Engineer: How does a binder hold a greasy helix that sits beside loops rich in acidic side chains? That is the problem posed by this TRASH domain-containing protein from the PVC group.

The target sequence: MKIARILLTAVATLALSSGLAFADDAINDTCPVKGKSADGSKSVEYTATFCCDKCVSKFEKDPKASAAKVAAAEEGKCPFSGKDVDPEATSTVSIAVCCGGCKKKVAAEPKKYLGELGES

The starting binder, a 92-residue helical miniprotein: NHHHAELEYEREERRLFNMALRLSMFLLNIMERKAIKAMKKGDVKMLELVRVNLEKLKSILEGAAGYIPESLKPLARRIEMKIKKVERILAQ

Backbone model:
Amino acid sequence: MKIARILLTAVATLALSSGLAFADDAINDTCPVKGKSADGSKSVEYTATFCCDKCVSKFEKDPKASAAKVAAAEEGKCPFSGKDVDPEATSTVSIAVCCGGCKKKVAAEPKKYLGELGES
Amino acid sequence: NHHHAELEYEREERRLFNMALRLSMFLLNIMERKAIKAMKKGDVKMLELVRVNLEKLKSILEGAAGYIPESLKPLARRIEMKIKKVERILAQ
């Protein structure tokens, strides 16, 4: 238990101090609401769930390429396989927006705007 | 009961290792995506940031490698493969 706590703490500290979490975790450069440039300073998080780690890895290679499938997926079903999801097989992405009003719109309907990103 | 306490201790230890390894994979997936984008854009500062944080993560994981429960070694191998993939991207 002591080593497990040390490992978790060290990885969490690295994640918080890395400078990676804020700068570029959005999947898009263009606000899906207004079509204007979005630099990632404002974003909405979305968590997609899959049937297995292979599907998670497939999504994470290029989330934007898979965004339409994820948006169209039936609740509780994997967007790639159609099988029941595994609640531990998740991936969280950020959708960049240009303003606070757009943030509210995307937060109200994240799957809608995720799907629109995949259509462009 | 002593037997029940041992089972709960083992479950909690495995849970903590699983959380740590999953968080490591999450961070590696971010590093991979940022490295790919940075290579396309020629963003040398981002490539260096990914490289520095990858080395820190490797050092942390090496320190815990001998303690990882057997049931989580497949996940640990996936993390090693992802580390190698990010290294290949950075070496381009």

Analyst: All structures here, and all verdicts on binding, are computed rather than measured.

Engineer: Would you keep the Glu13Asp and Ala64Phe variant or drop it?

Analyst: Either way; predicted binding hardly shifts, so the starting design remains the current lead. Phe64 extends alanine's contact with target Leu7 to Ile3 and Ile6, while the shorter Asp13 loses a hydrogen bond to the target's Met1 backbone. The effects may cancel.

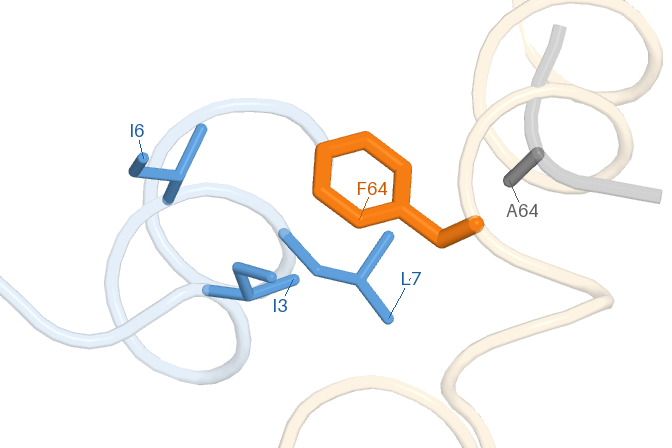
Ala64Phe beside target Ile3, Ile6 and Leu7, with the old side chain gray, the new one orange and target residues blue. In every panel, a dashed line is a polar contact in that particular model; the text follows the consensus of the predictions, so the two can differ.

Engineer: Should Leu23Ile and Lys85Arg go into affinity maturation?

Analyst: Optional; modelled binding seems unaffected, and they are not carried forward. Ile23 keeps leucine's contact with target Val11 but loses Ala12. Binder position 85 has no lasting partner either way.

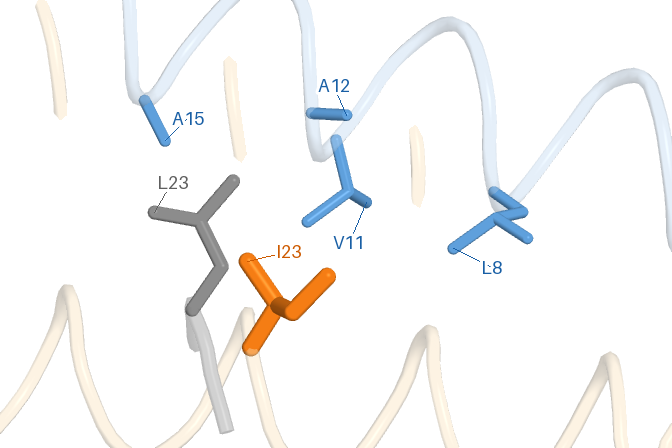
Leu23Ile with target Leu8, Val11, Ala12 and Ala15.

Engineer: Before I order Val50Tyr with Arg78Leu, do they hurt binding?

Analyst: No, they are predicted to be essentially neutral, so the current lead stands. Tyr50 rests against target Leu20, which valine only grazes, but Leu78 gives up a salt bridge to target Asp53. Added packing may offset the lost charge pair.

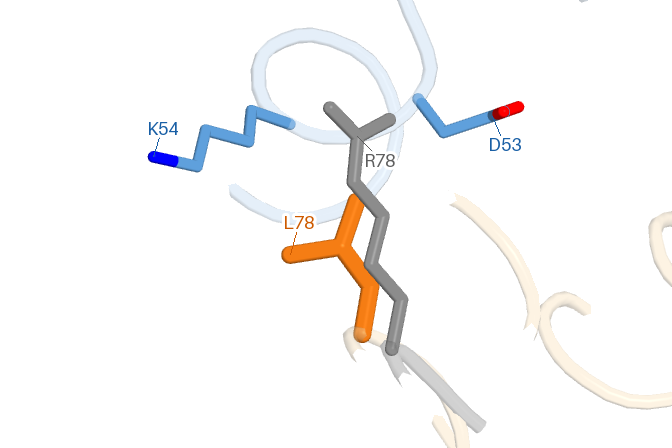
Arg78Leu with target Asp53 and Lys54.

Engineer: True or false: with Glu13Asp and Lys37Arg, the binder binds less well than the current lead.

Analyst: False; it is predicted to bind better and becomes the current lead. Lys37 hardly reaches target Asp24, whereas Arg37 forms salt bridges with target Asp24 and Glu60 and hydrogen bonds to Ser91 and the Thr92 backbone. Asp13 retains the bond to target Met1 here. Arginine's ability to engage several partners plausibly helps, though neither mutation is tested alone.

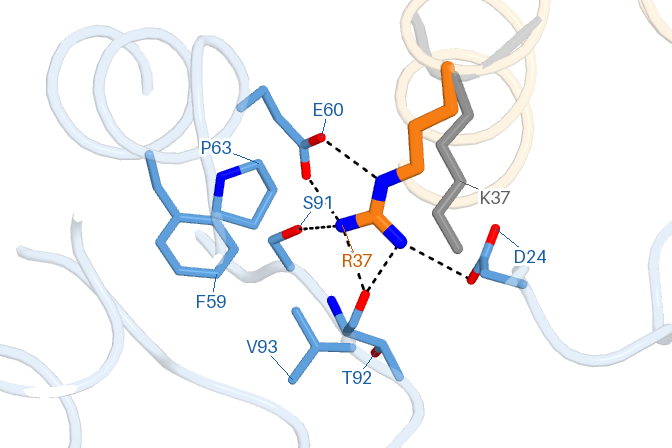
Lys37Arg with target Asp24, Glu60, Ser91 and Thr92, the old binder overlaid on the new pose.

Engineer: Do Ile30Lys, Ala64Phe and Leu75Lys disrupt association?

Analyst: Yes, predicted association weakens, so they are left out. Phe64 again covers target Ile3, Ile6 and Leu7, but Lys30 loosens isoleucine's packing against target Leu20, and Lys75, like leucine, finds no steady partner. Trading packing for an unpaired charge may be the cost.

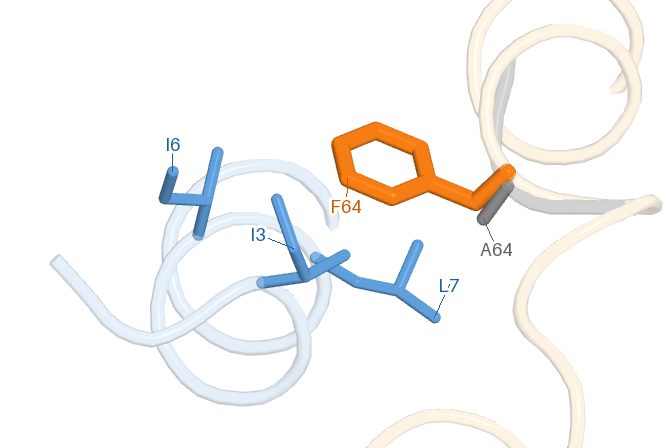
Ala64Phe with target Ile3, Ile6 and Leu7, the old binder overlaid on the new pose.

Engineer: Would you keep or drop Lys34Ala with Asn53Pro?

Analyst: Drop it; predicted binding suffers badly. In the current lead, Lys34 pairs with target Asp24, and Asn53 hydrogen bonds to the target's Ser18 backbone. The variant cannot be placed reliably, so its contacts are unknown. Proline lacks a backbone amide hydrogen and may distort the binder's second helix.

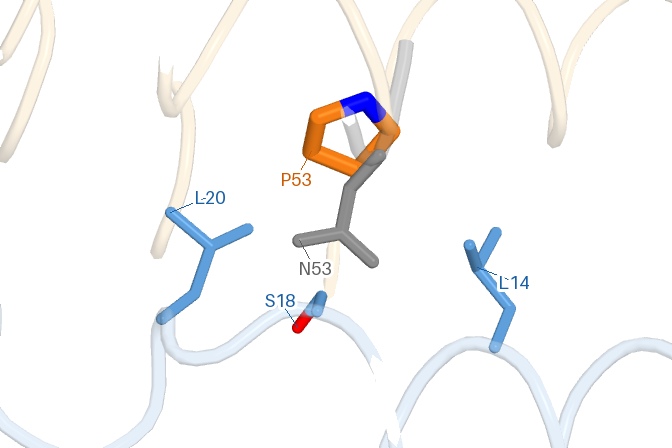
Asn53Pro with target Leu14, Ser18 and Leu20.

Engineer: Should Ile30Lys, Lys34Ala and Leu75Lys go into maturation?

Analyst: Yes; they boost predicted binding, giving a new current lead. Ala34 surrenders the salt bridge to target Asp24, but the binder shifts. Lys30 keeps contact with target Leu20 and pairs with Asp25, while the previously idle binder position 75 pairs with target Asp53. All these mutations appear in earlier losing steps, so the benefit probably depends on a pose that gives both lysines partners.

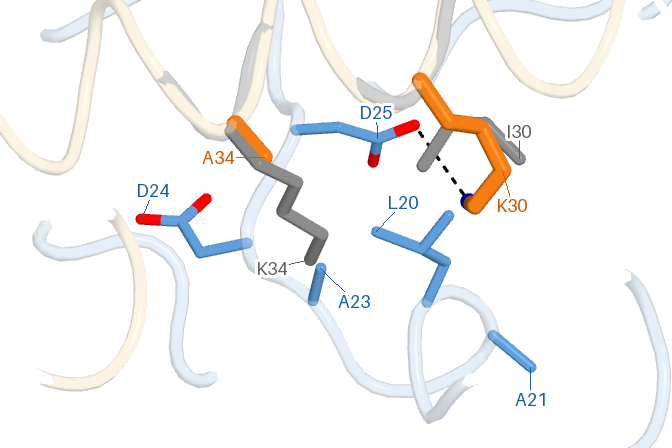
Lys34Ala and Ile30Lys with target Leu20, Asp24 and Asp25, the old binder overlaid on the new pose.

Engineer: Before Leu27Val and Lys30Arg go on the order sheet, do they hurt?

Analyst: Yes, modelled binding falls sharply, so leave them off. The smaller Val27 retains target Ala15 but loses Leu14. Arg30 abandons target Leu20 and Asp25 for the Thr92 backbone, and binder Arg37 loses contacts too. Preserving charge or hydrophobicity does not guarantee the same fit.

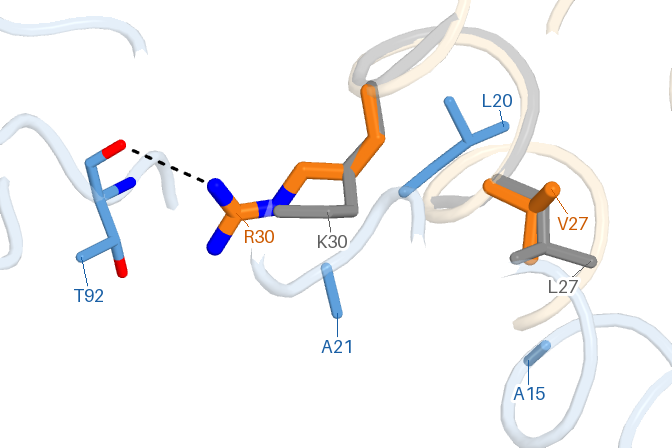
Lys30Arg and Leu27Val with target Ala15, Leu20 and Thr92, the old binder overlaid on the new pose.

Engineer: True or false: Phe17Leu, Lys41Arg and Leu61Ala leave the binder weaker than the current lead.

Analyst: True, it is expected to bind less well and is set aside. Arg41 adds target Asp29 to lysine's pairing with Asp24. However, Leu17 loses the ring's contacts with target Ile3 and Leu7, and Ala61 no longer brushes that Leu7. Thinner hydrophobic packing seems to outweigh the polar gain.

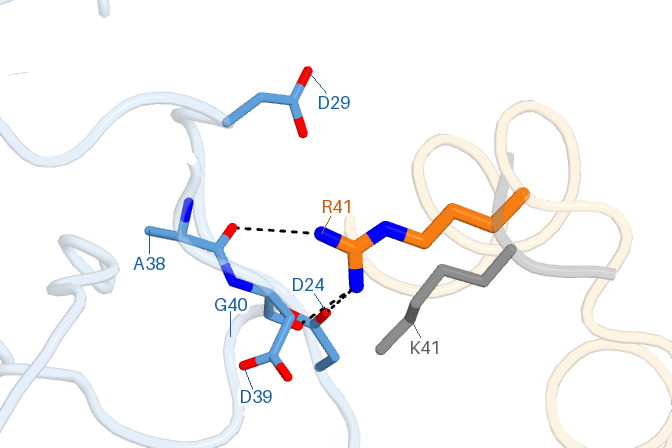
Lys41Arg with target Asp24, Asp29, Ala38 and Asp39.

Engineer: Do Leu27Trp, Lys40Arg and Lys75Arg disrupt association?

Analyst: Yes, computed association weakens, and the current lead stays. The arginines preserve the lysines' salt bridges to target Asp29 and Asp53. Trp27 leaves target Leu14 for Leu20 and Ala21, while binder Arg22 loses its bridges to target Asp53 and Glu88. The bulky ring may unsettle the wider fit.

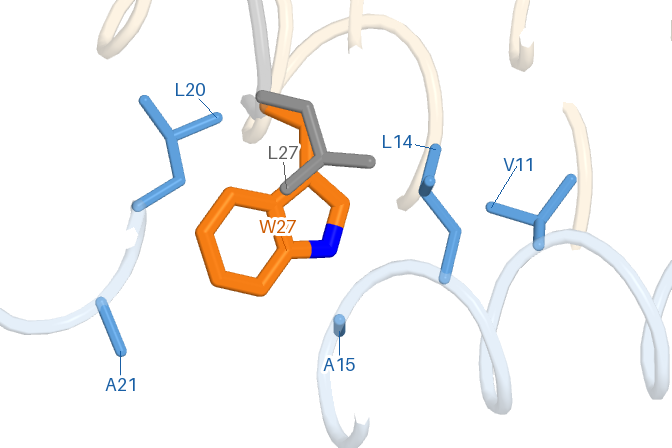
Leu27Trp with target Leu14, Ala15, Leu20 and Ala21.

Engineer: Keep or drop Arg37His with Lys41Ile?

Analyst: Drop it; predicted binding is far worse. Arg37 bridges target Asp24 and Asp29 and bonds to nearby backbone, and Lys41 also pairs with that Asp24. Neither replacement holds any steady contact, and the binder moves. Mostly neutral histidine and nonpolar isoleucine appear poorly suited to this acidic loop.

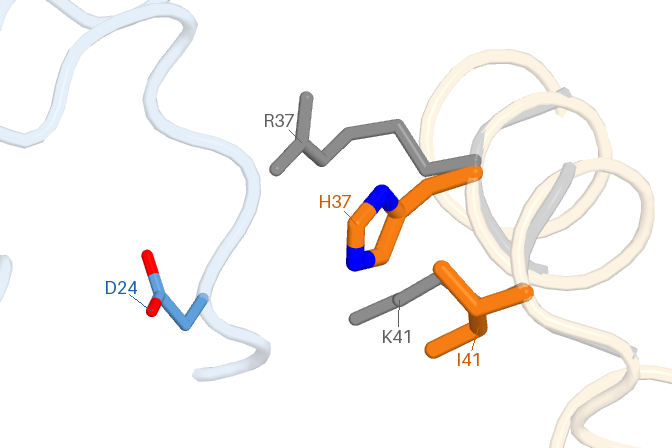
Arg37His and Lys41Ile with target Asp24, the old binder overlaid on the new pose.

Engineer: Should Asp13Glu, Lys56Ala and Arg78Lys go into maturation?

Analyst: No; they severely undermine predicted binding. The local contacts don't explain it: Glu13 still holds target Met1, Ala56 still meets target Leu14, and Lys78 loses only glancing contacts. Losses elsewhere, including binder Arg22's bridge to target Glu88, may contribute.

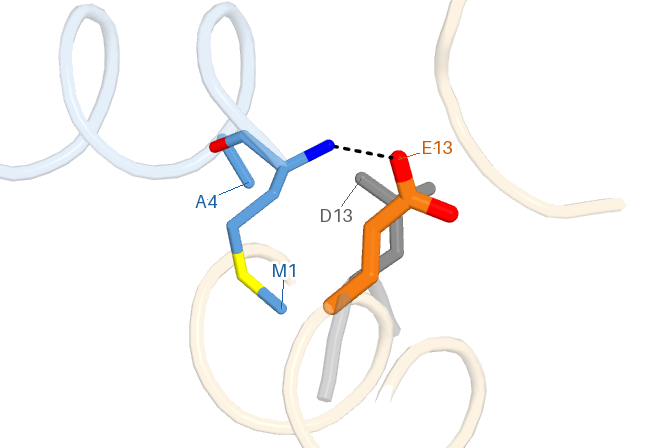
Asp13Glu with target Met1 and Ala4.

Engineer: Before I order Phe26Lys and Ala64Phe, do they hurt binding?

Analyst: No, they are predicted to help, and this becomes the current lead. Phe26 has no stable partner, whereas Lys26 hydrogen bonds to target Thr90. Phe64 adds target Ile3 and Ile6 to alanine's contact with Leu7. It does the same in a neutral step and a losing one, so the credit stays with the pair.

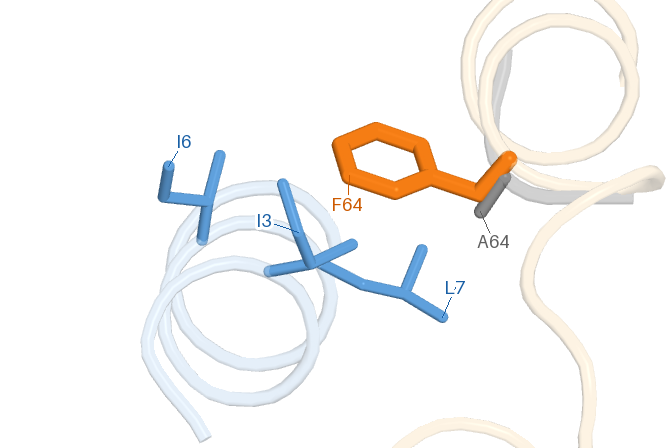
Ala64Phe with target Ile3, Ile6 and Leu7.

Engineer: True or false: with Leu23Tyr and Leu49Tyr, binding falls short of the current lead.

Analyst: True, by a wide predicted margin, so both are discarded. Tyr23 leaves target Val11 and Ala12 for Leu8. Tyr49 turns light contacts into packing against target Ser18, Ala21 and Phe22, but binder Lys26 loses its hydrogen bond. The rings may be too large for the existing fit.

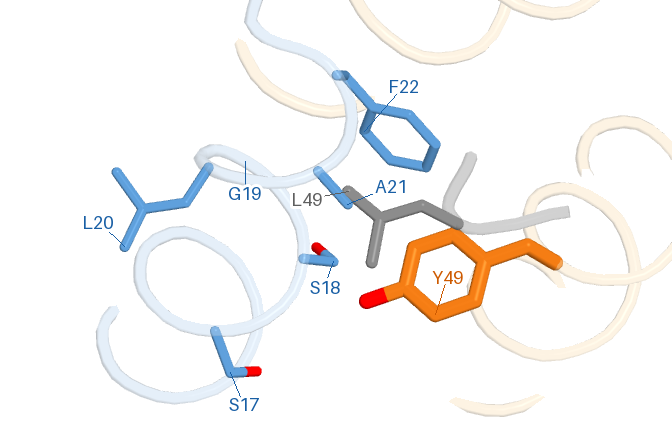
Leu49Tyr with target Ser18, Ala21 and Phe22.

Engineer: Do Met19Leu and Met31Arg disrupt association?

Analyst: Yes, severely in the prediction, so neither is kept. Branched Leu19 only skims target Leu8, where methionine nestles. Arg31 trades packing against target Leu20 for contacts with Ser18, Phe22 and Asp25. Even with a new salt bridge, these apparently cannot replace the methionines' hydrophobic contacts.

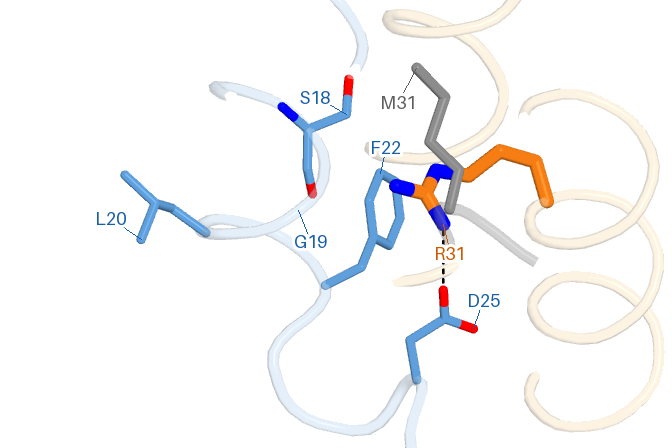
Met31Arg with target Ser18, Leu20, Phe22 and Asp25.

Engineer: Would you keep Arg22Lys with Ile68Val, or drop it?

Analyst: Drop it; modelled binding suffers. Arg22 bridges target Asp53, Asp86 and Glu88, while lysine retains only Asp53. Val68 also loses a faint contact with target Leu7. Arginine's broad guanidinium group probably spans these acids better than lysine's amine.

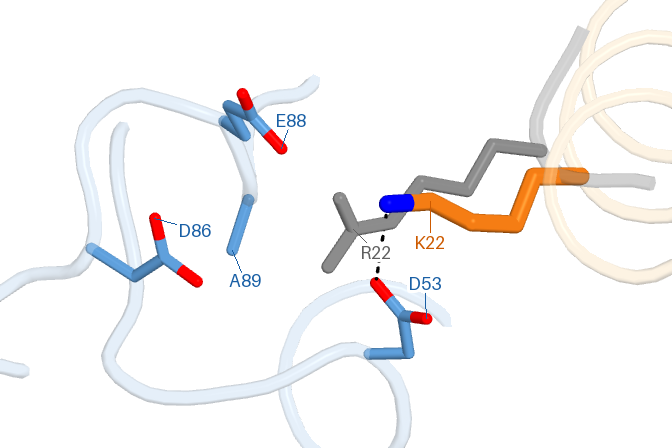
Arg22Lys with target Asp53, Asp86 and Glu88.

Engineer: Which design is best overall?

Analyst: The one carrying Glu13Asp, Phe26Lys, Ile30Lys, Lys34Ala, Lys37Arg, Ala64Phe and Leu75Lys. It is predicted to bind far better than the start, with a confidently modelled interface.

Its sequence: NHHHAELEYEREDRRLFNMALRLSMKLLNKMERAAIRAMKKGDVKMLELVRVNLEKLKSILEGFAGYIPESLKPKARRIEMKIKKVERILAQ

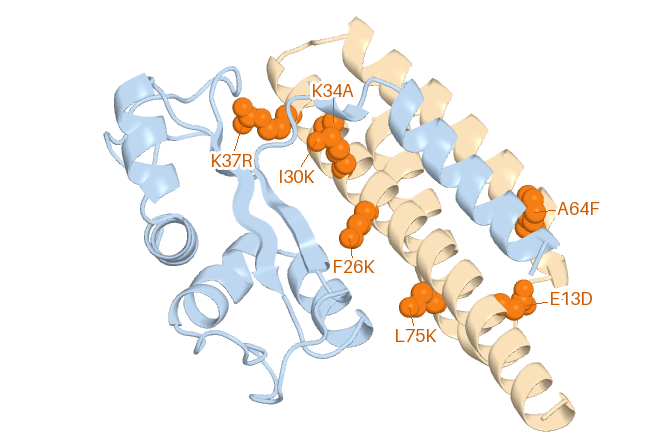
The final complex, with the target pale blue, the binder pale orange and side chains that differ from the start as orange spheres.

Engineer: What does this target want from a binder?

Analyst: The predictions favor a fitted hydrophobic face along the target's opening helix and Leu20. Binder Phe17 and Phe64 cover the end around target Ile3 and Leu7, while binder Met19, Leu23, Leu27, Met31, Leu57 and Ile60 continue the strip with nonaromatic side chains.

They also favor positive charges placed to reach the target's acids. Binder Arg22 and Arg37 each engage several partners, and binder Lys30, Arg33, Lys40, Lys41 and Lys75 add salt bridges. Binder Asp13, Lys26 and Asn53 supply hydrogen bonds.

Because the mutations come in groups, the warnings are inferences. On the binder, the predictions disfavor shrinking Phe17 or Leu27, large rings at 23 or 27, charge at 31, proline at 53, and removing the charges at 37 and 41. They also caution against treating lysine and arginine as interchangeable: the favored designs have arginine at 22 and 37, but lysine at 30.